Scientist: An arginine on a helix marks this site on a Campylobacterales plasmid stabilization protein, beside strands bearing hydrophobic side chains. The binder is a nanobody, numbered sequentially.

Target: MRIRRSSRFENELGEIIDYIAKDKKSAAKAFNRNLQSAIEKLIEHPSKGRLSEDGYRELVHKGYTVPYLIDDEVILILGIFNQNEWKQK

Starting binder: EVQLQASGGGLVQPGGSLRLSCAASGIIGSIDAMSWYRQAPGKQREVVATILEDGFTVYQDSVEGRFTISRDMAKNTVYLQMNSLKPEDTAVYFCNAITAAGGVDTYWGQGTQVTVSS

The predicted pose of the binder on its target:
């Protein structure tokens, strides 16, 4: 199992980190490290994220949702967004 | 309205080739992932190949080296070139598209039948 992060994920994460850093830079660094650690744990537990009705999975971390796909031996990280802004079933 | 239309299926002998096409229309914004899935009778639908917006590709082990996923970004169209076809490749093939901006939207096309028999 390996992880591939999309360009969208990288861009959206950067915006979140910048937002947090406006308040406290140390909090932004801690957020990024903890988020990356949570994502890397998917290597051992790829089905940890909630399975959606549409077949993609969601990893929730500190109020953010990380949508991902499991495709054979690759975990495809598609983005990151604020879970509290919108809920869809 | 969003529509995904898969085409290019057919009947072919073992060792033959087919090229599937899936055109996506009506999707607002960029498509983050496009995939081909297949479902054989009595089996669960399985992913065959995926291509990300940045061109990264991944294949199911059983098709790697024989199938090639590609895309035309201008037409929002994904292709699956299937070479060295085997009877176990017989299935209905579906295309799928995912957008991930601010939330996830998933779109499925109608299937196209691929039959590989001697």
């Amino acid at each position: 199992m390996r992880i591939r992060r999309s360009s969208r994920f990288e861009n959206e994460l950067g915006e979140i980190i910048d937002y947090i850093a406006k308040d406290k830079k140390s909090a932004a660094k801690a957020f990024n490290r903890n988020l990356q650690s949570a994502i890397e744990k998917l290597i051992e537990h790829p089905s940890k994220g909630r399975l959606s009705e549409d077949g993609y999975r969601e990893l929730v971390h500190k109020g953010y949702t990380v949508p991902y796909l499991i495709d054979d031996e690759v975990i495809l990280i598609l983005g990151i967004f604020n879970q509290n802004e919108w809920k869809q079933k | 309205e969003v529509q995904l239309q898969a085409s290019g299926g057919g009947l072919v002998q073992p060792g033959g080739s087919l090229r599937l096409s899936c055109a996506a229309s009506g999707i607002i914004g960029s498509i983050d992932a496009m995939s081909w899935y297949r479902q054989a009778p009595g089996k669960q639908r399985e992913v065959v190949a995926t291509i990300l917006e940045d061109g990264f590709t991944v294949y199911q082990d059983s098709v790697e080296g024989r199938f090639t996923i590609s895309r035309d970004m201008a037409k929002n169209t994904v292709y699956l070139q299937m070479n060295s076809l085997k009877p176990e490749d017989t299935a209905v093939y579906f295309c799928n598209a995912i957008t991930a901006a601010g939330g996830v939207d998933t779109y499925w096309g109608q299937g196209t039948q691929v039959t590989v028999s001697s």

Colleague: That arginine is target R8, which forms a salt bridge with binder D32, while CDR2 covers target L76 and CDR3 covers target L78 and F81. Every structure and effect on binding here is a computed prediction, not a measurement. Each variant comes from the parent, the best design so far, and only improvements carry forward.

Scientist: Could T to Y at position 50, with A to L at 100, cost the binder some grip?

Colleague: Yes, the predicted grip loosens greatly. Leucine reaches target R8, but tyrosine gives up threonine's hydrogen bond to target D71 for one to the I70 backbone. Binder V47 also leaves D71. Either larger side chain could be responsible.

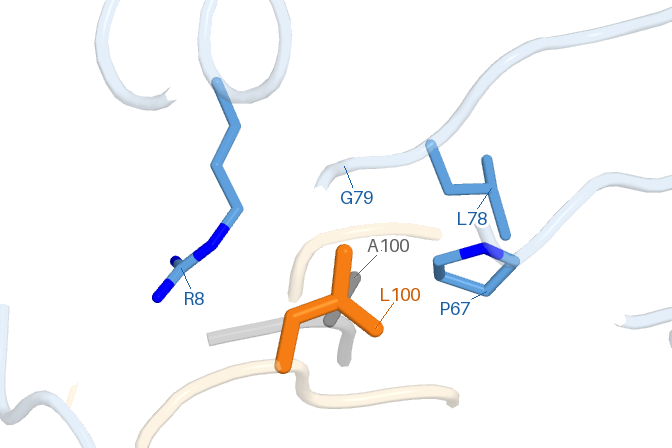
A to L at 100 near target R8 and L78, with the old side chain gray, the new orange and target residues blue. Throughout, dashed lines are the polar contacts of just the one model drawn; the text follows the consensus of the predictions, so the two can differ.

Scientist: Does binding get worse or better with I to Y at position 98?

Colleague: Far worse, the prediction says. Isoleucine rests against target L69 and L78, whereas tyrosine cannot be placed reliably. A large, polar-tipped ring may not fit between those leucines.

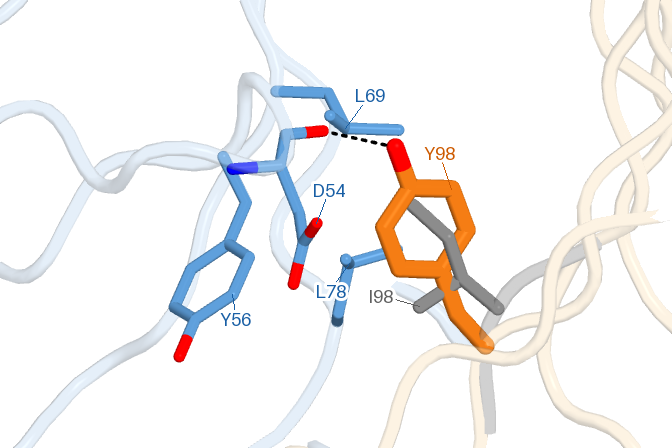
I to Y at 98, with target Y56, L69 and L78.

Scientist: Is binding better after A to I at position 101 and G to Q at 103, or not?

Colleague: Not better; about unchanged in the model. Isoleucine makes fuller contact with target R8, while glutamine, like glycine, only grazes target F81. Both positions seem peripheral.

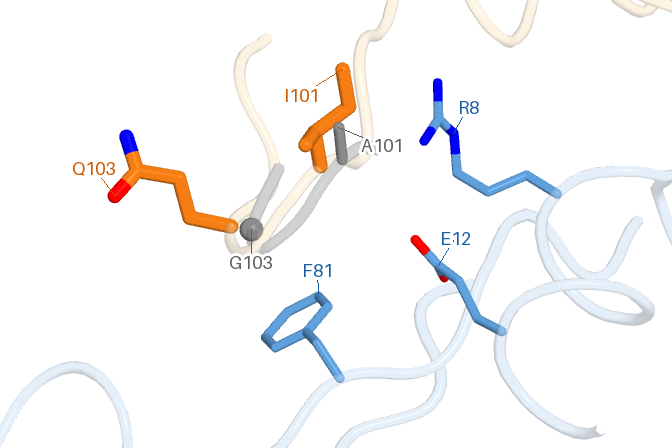
A to I at 101 and G to Q at 103, with target R8 and F81.

Scientist: Would A to V at position 100, with V to T at 104, count as affinity maturation?

Colleague: No, predicted affinity stays roughly flat. Binder V100 keeps target L78 and adds R8, P67, G79 and F81, but the more polar T104 loses F81. A gain and a loss may cancel.

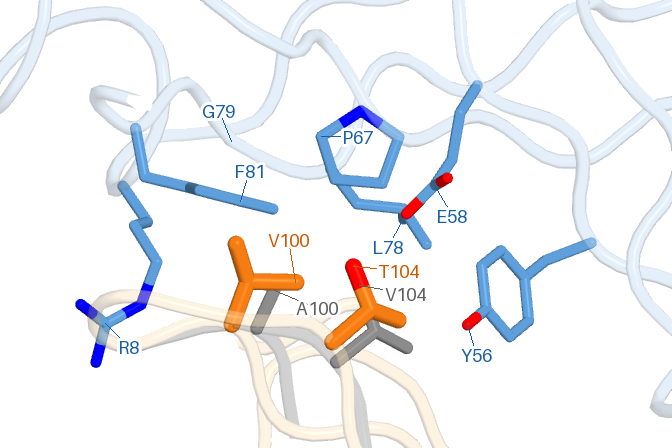
A to V at 100 and V to T at 104, with target P67, L78 and F81.

Scientist: Is A to T at position 101, with T to N at 106, bad news for binding?

Colleague: Yes, very bad news, as modelled. In the parent, A101 skims target R8 and E12, and T106 lies against target D54. The variant's placement is uncertain, so contacts cannot explain the drop.

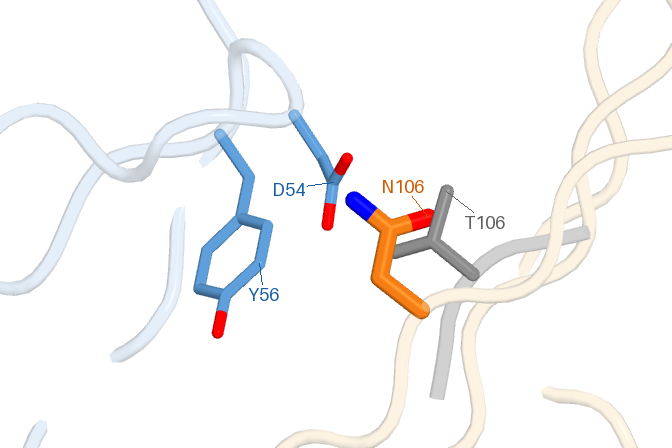
T to N at 106, with target D54 and Y56.

Scientist: What are L to V at position 52 and G to V at 103 likely to do?

Colleague: Sharply diminish predicted binding. The parent's L52 touches target L76, and its G103 brushes target F81. No dependable arrangement emerges afterward; shorter reach or lost glycine flexibility might matter.

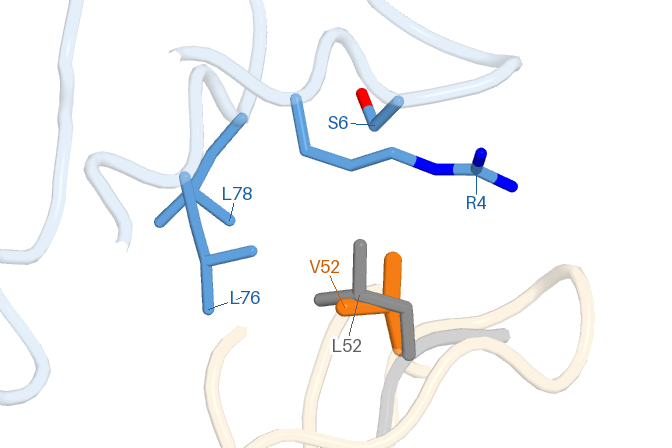
L to V at 52, with target S6 and L76.

Scientist: Could D to S at position 32, with L to V at 52, weaken the hold?

Colleague: Yes, the modelled hold weakens. Valine still reaches target L76, but serine replaces the salt bridge to target R8 with a hydrogen bond. New bonds to the target backbone at S7 and R8 apparently don't compensate.

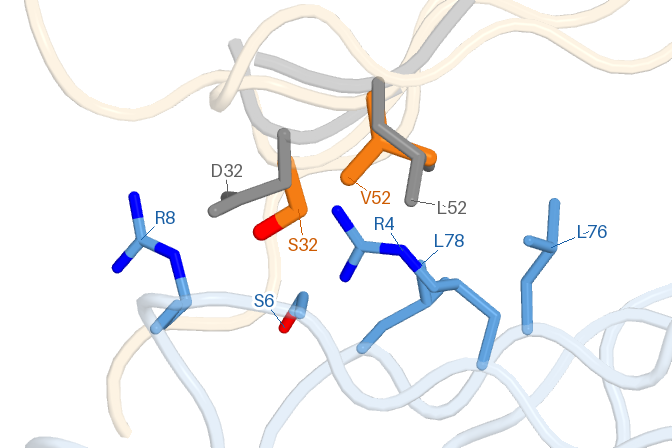
D to S at 32 and L to V at 52, with target R8 and L76.

Scientist: Worse or better with V to Y at position 58 and A to Y at 101?

Colleague: Much worse, by prediction. Binder V58 sits against target D71 and V74, while A101 hardly meets the target. Neither tyrosine has a trustworthy placement, so crowding is only a guess.

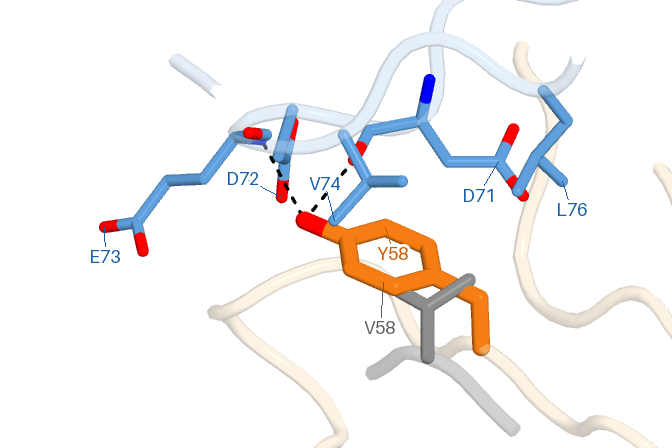
V to Y at 58, with target D71 and V74.

Scientist: Is binding better after D to N at position 32 and D to E at 54?

Colleague: No, it's predicted to be worse. Glutamate keeps the salt bridge to target R4 and reaches S6 and S7. However, neutral asparagine loses the charge pairing with target R8, and binder A100 leaves target L78. Those losses may outweigh the gain.

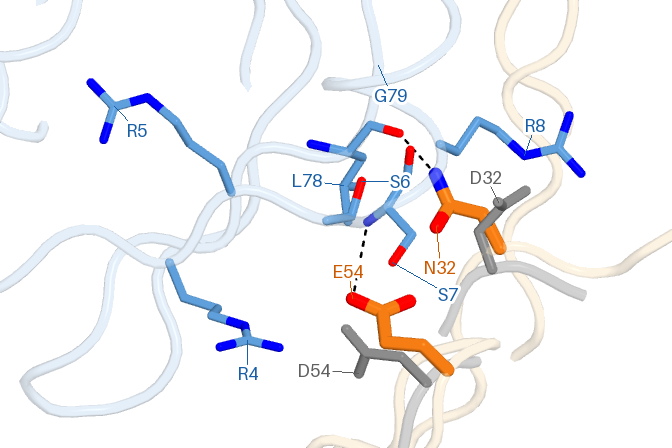
D to N at 32 and D to E at 54, with target R4, S7 and R8.

Scientist: Would Y to N at position 59, with V to L at 104, mature affinity?

Colleague: No, it erodes computed affinity. Position 59 stays marginal. Leucine adds target W86 to valine's Y56, P67 and F81, but binder I98 loses target L69 and binder A100 loses target L78. The longer side chain may displace CDR3.

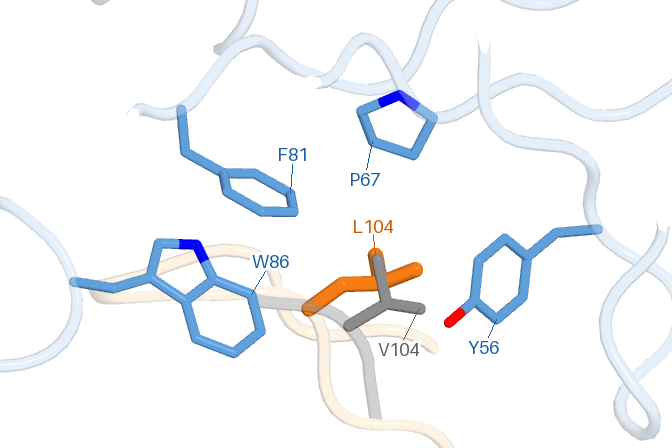
V to L at 104, with target Y56, P67, F81 and W86.

Scientist: Is F to Q at position 56, with V to Y at 104, bad news?

Colleague: Yes, predicted binding falls steeply. Glutamine trades phenylalanine's packing against target R4 and L76 for hydrogen bonds, and tyrosine loses target Y56. Binder I98 and A100 both leave target L78, and the salt bridge to R4 goes. Polar bonds seem poor substitutes for this hydrophobic cover.

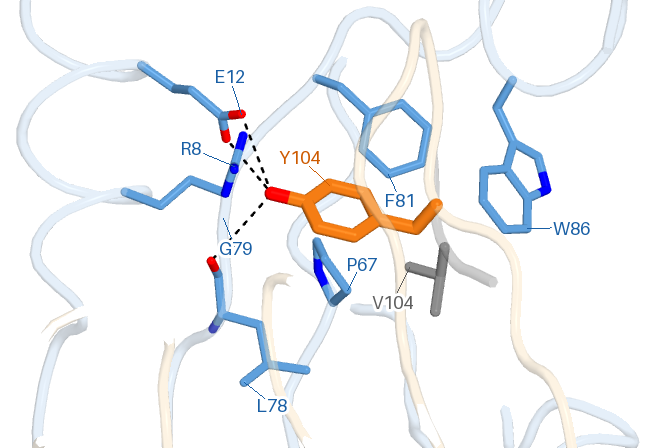
V to Y at 104, with target P67, L78 and F81.

Scientist: What's A to W at position 33 likely to do?

Colleague: Greatly diminish expected binding. Alanine sits just within reach of target L69 and L78. Tryptophan yields no reliable structure, plausibly because there is too little room.

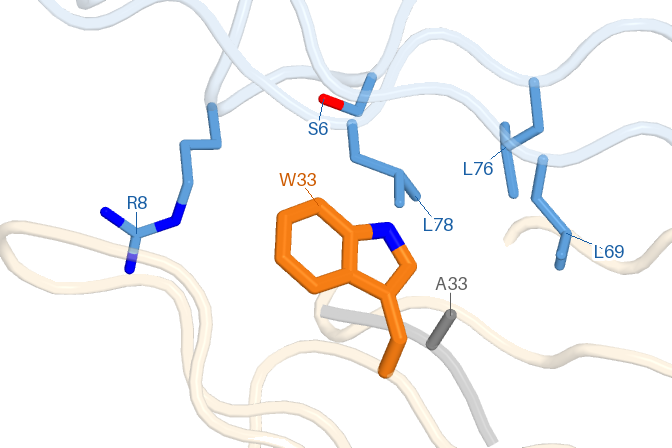
A to W at 33, with target L69 and L78.

Scientist: Could D to S at position 32 alone cost some grip?

Colleague: Yes, the computed grip loosens. Serine hydrogen-bonds to target R8 and the L78 backbone, but loses both aspartate's packing and its salt bridge with R8. Those hydrogen bonds seem insufficient replacements.

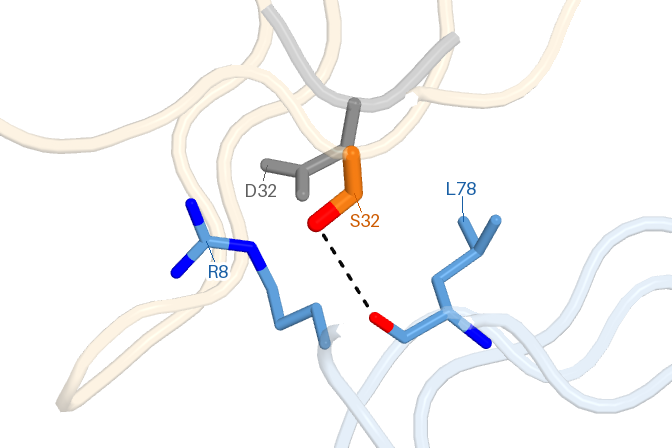
D to S at 32, with target R8 and L78.

Scientist: Does binding get worse or better with D to E at position 54 and A to V at 100?

Colleague: Better, the model suggests, so this becomes the parent. Glutamate exchanges the salt bridge to target R4 for contact with S6 and S7, including a bond to S7's backbone. Valine extends from target L78 to P67, F81 and R8, and its backbone bonds to R8. It plausibly fills spare hydrophobic space, though neither change is isolated.

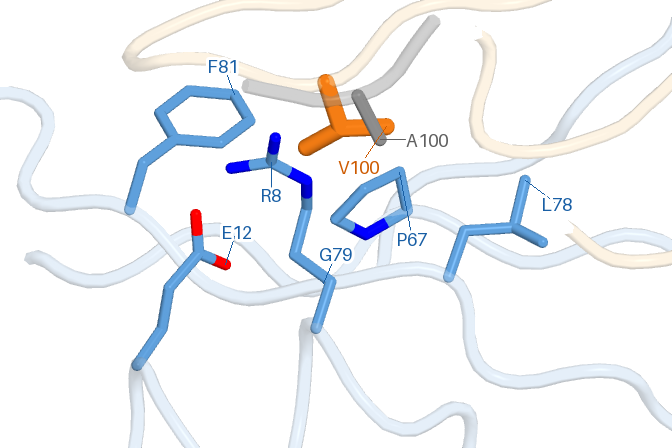
A to V at 100, with target R8, P67, L78 and F81.

Scientist: Is binding better after D to I at position 32, or not?

Colleague: Not better; predicted to be about the same. Isoleucine loses the salt bridge but lies against target R8 and L78. Binder E53 now pairs with R8, while binder V100 lets go of it. Packing and a substitute charge may make aspartate dispensable here. The parent keeps D32.

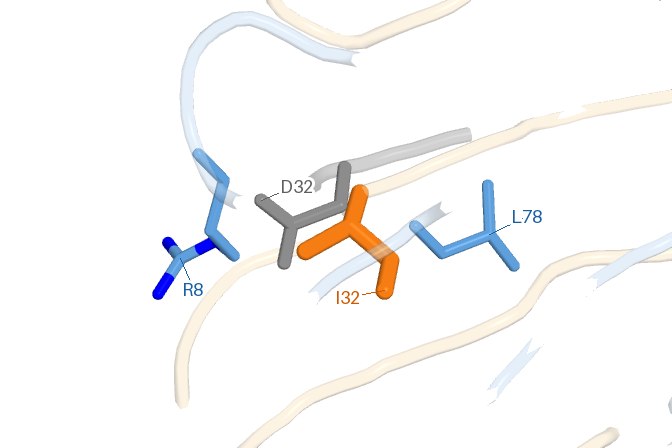
D to I at 32, with target R8 and L78.

Scientist: Would V to A at position 58 be an affinity-maturing change?

Colleague: Yes, predicted affinity improves, and the change carries forward. Alanine keeps target D71 and V74 and adds L76. Binder T50 gains target L69, which binder I98 loses, and a backbone bond to D71, while binder F56 reaches V74. The smaller side chain probably lets CDR2 settle closer.

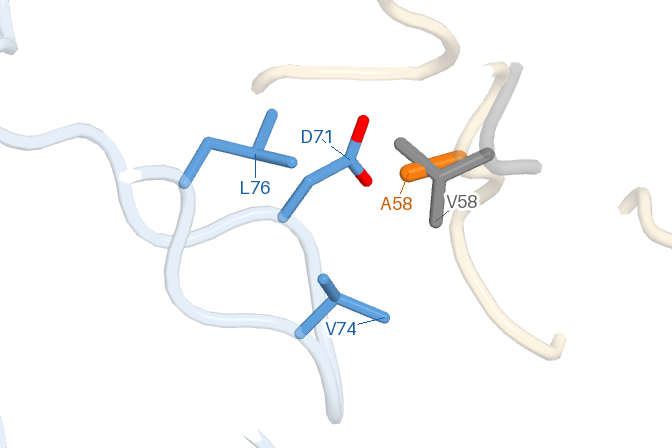
V to A at 58, with target D71, V74 and L76.

Scientist: Is E to R at position 54, with G to V at 103, bad news?

Colleague: Yes, modelled binding weakens. Arginine still touches target S7 but loses S6 and the backbone bond, and its charge may be unwelcome near target R4. Valine merely skirts target F81 and Q83, though it could share the blame.

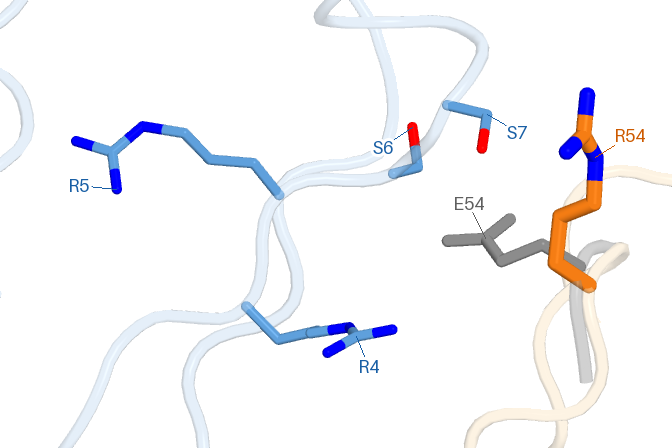
E to R at 54, with target R4, S6 and S7.

Scientist: What are M to T at position 34 and T to A at 106 likely to do?

Colleague: Enhance predicted binding, and both are kept. Neither residue at 34 steadily contacts the target, and alanine touches target D54 as threonine does. Binder I98 gains target Y56 and L69, while binder T50 loses L69. The benefit may be indirect, and its source is unclear.

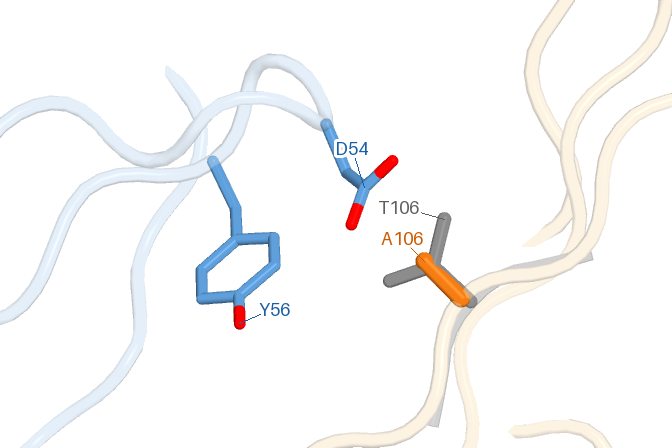
T to A at 106, with target D54 and Y56.

Scientist: Which design is best overall?

Colleague: This latest one, carrying T34, E54, A58, V100 and A106. Its interface is confidently modelled, and its predicted binding is far better than the starting design's.

Final binder: EVQLQASGGGLVQPGGSLRLSCAASGIIGSIDATSWYRQAPGKQREVVATILEEGFTAYQDSVEGRFTISRDMAKNTVYLQMNSLKPEDTAVYFCNAITVAGGVDAYWGQGTQVTVSS

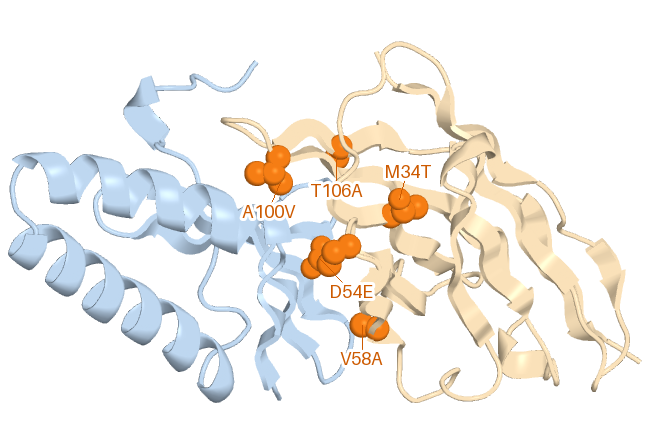
The final complex, with the target pale blue, the binder pale orange and changed side chains as orange spheres.

Scientist: What does this target want from a binder?

Colleague: The predictions favor compact hydrophobic side chains in CDR3: I98, V100 and V104 over target Y56, P67, L69, L78 and F81. In CDR2, they favor L52, F56 and a small A58 around target L76, with binder T50 bonding to target D71 and binder E54 to the backbone of target S7. Target R8 suits aspartate at binder position 32, though isoleucine is tolerated. Binder T34 and A106 are supported only as a pair.

They argue against serine at 32 and large aromatics at 33 and 98. Tyrosine at 50, 58 or 104, valine at 52 or 103, and arginine at 54 also look risky, though each appears only alongside another change.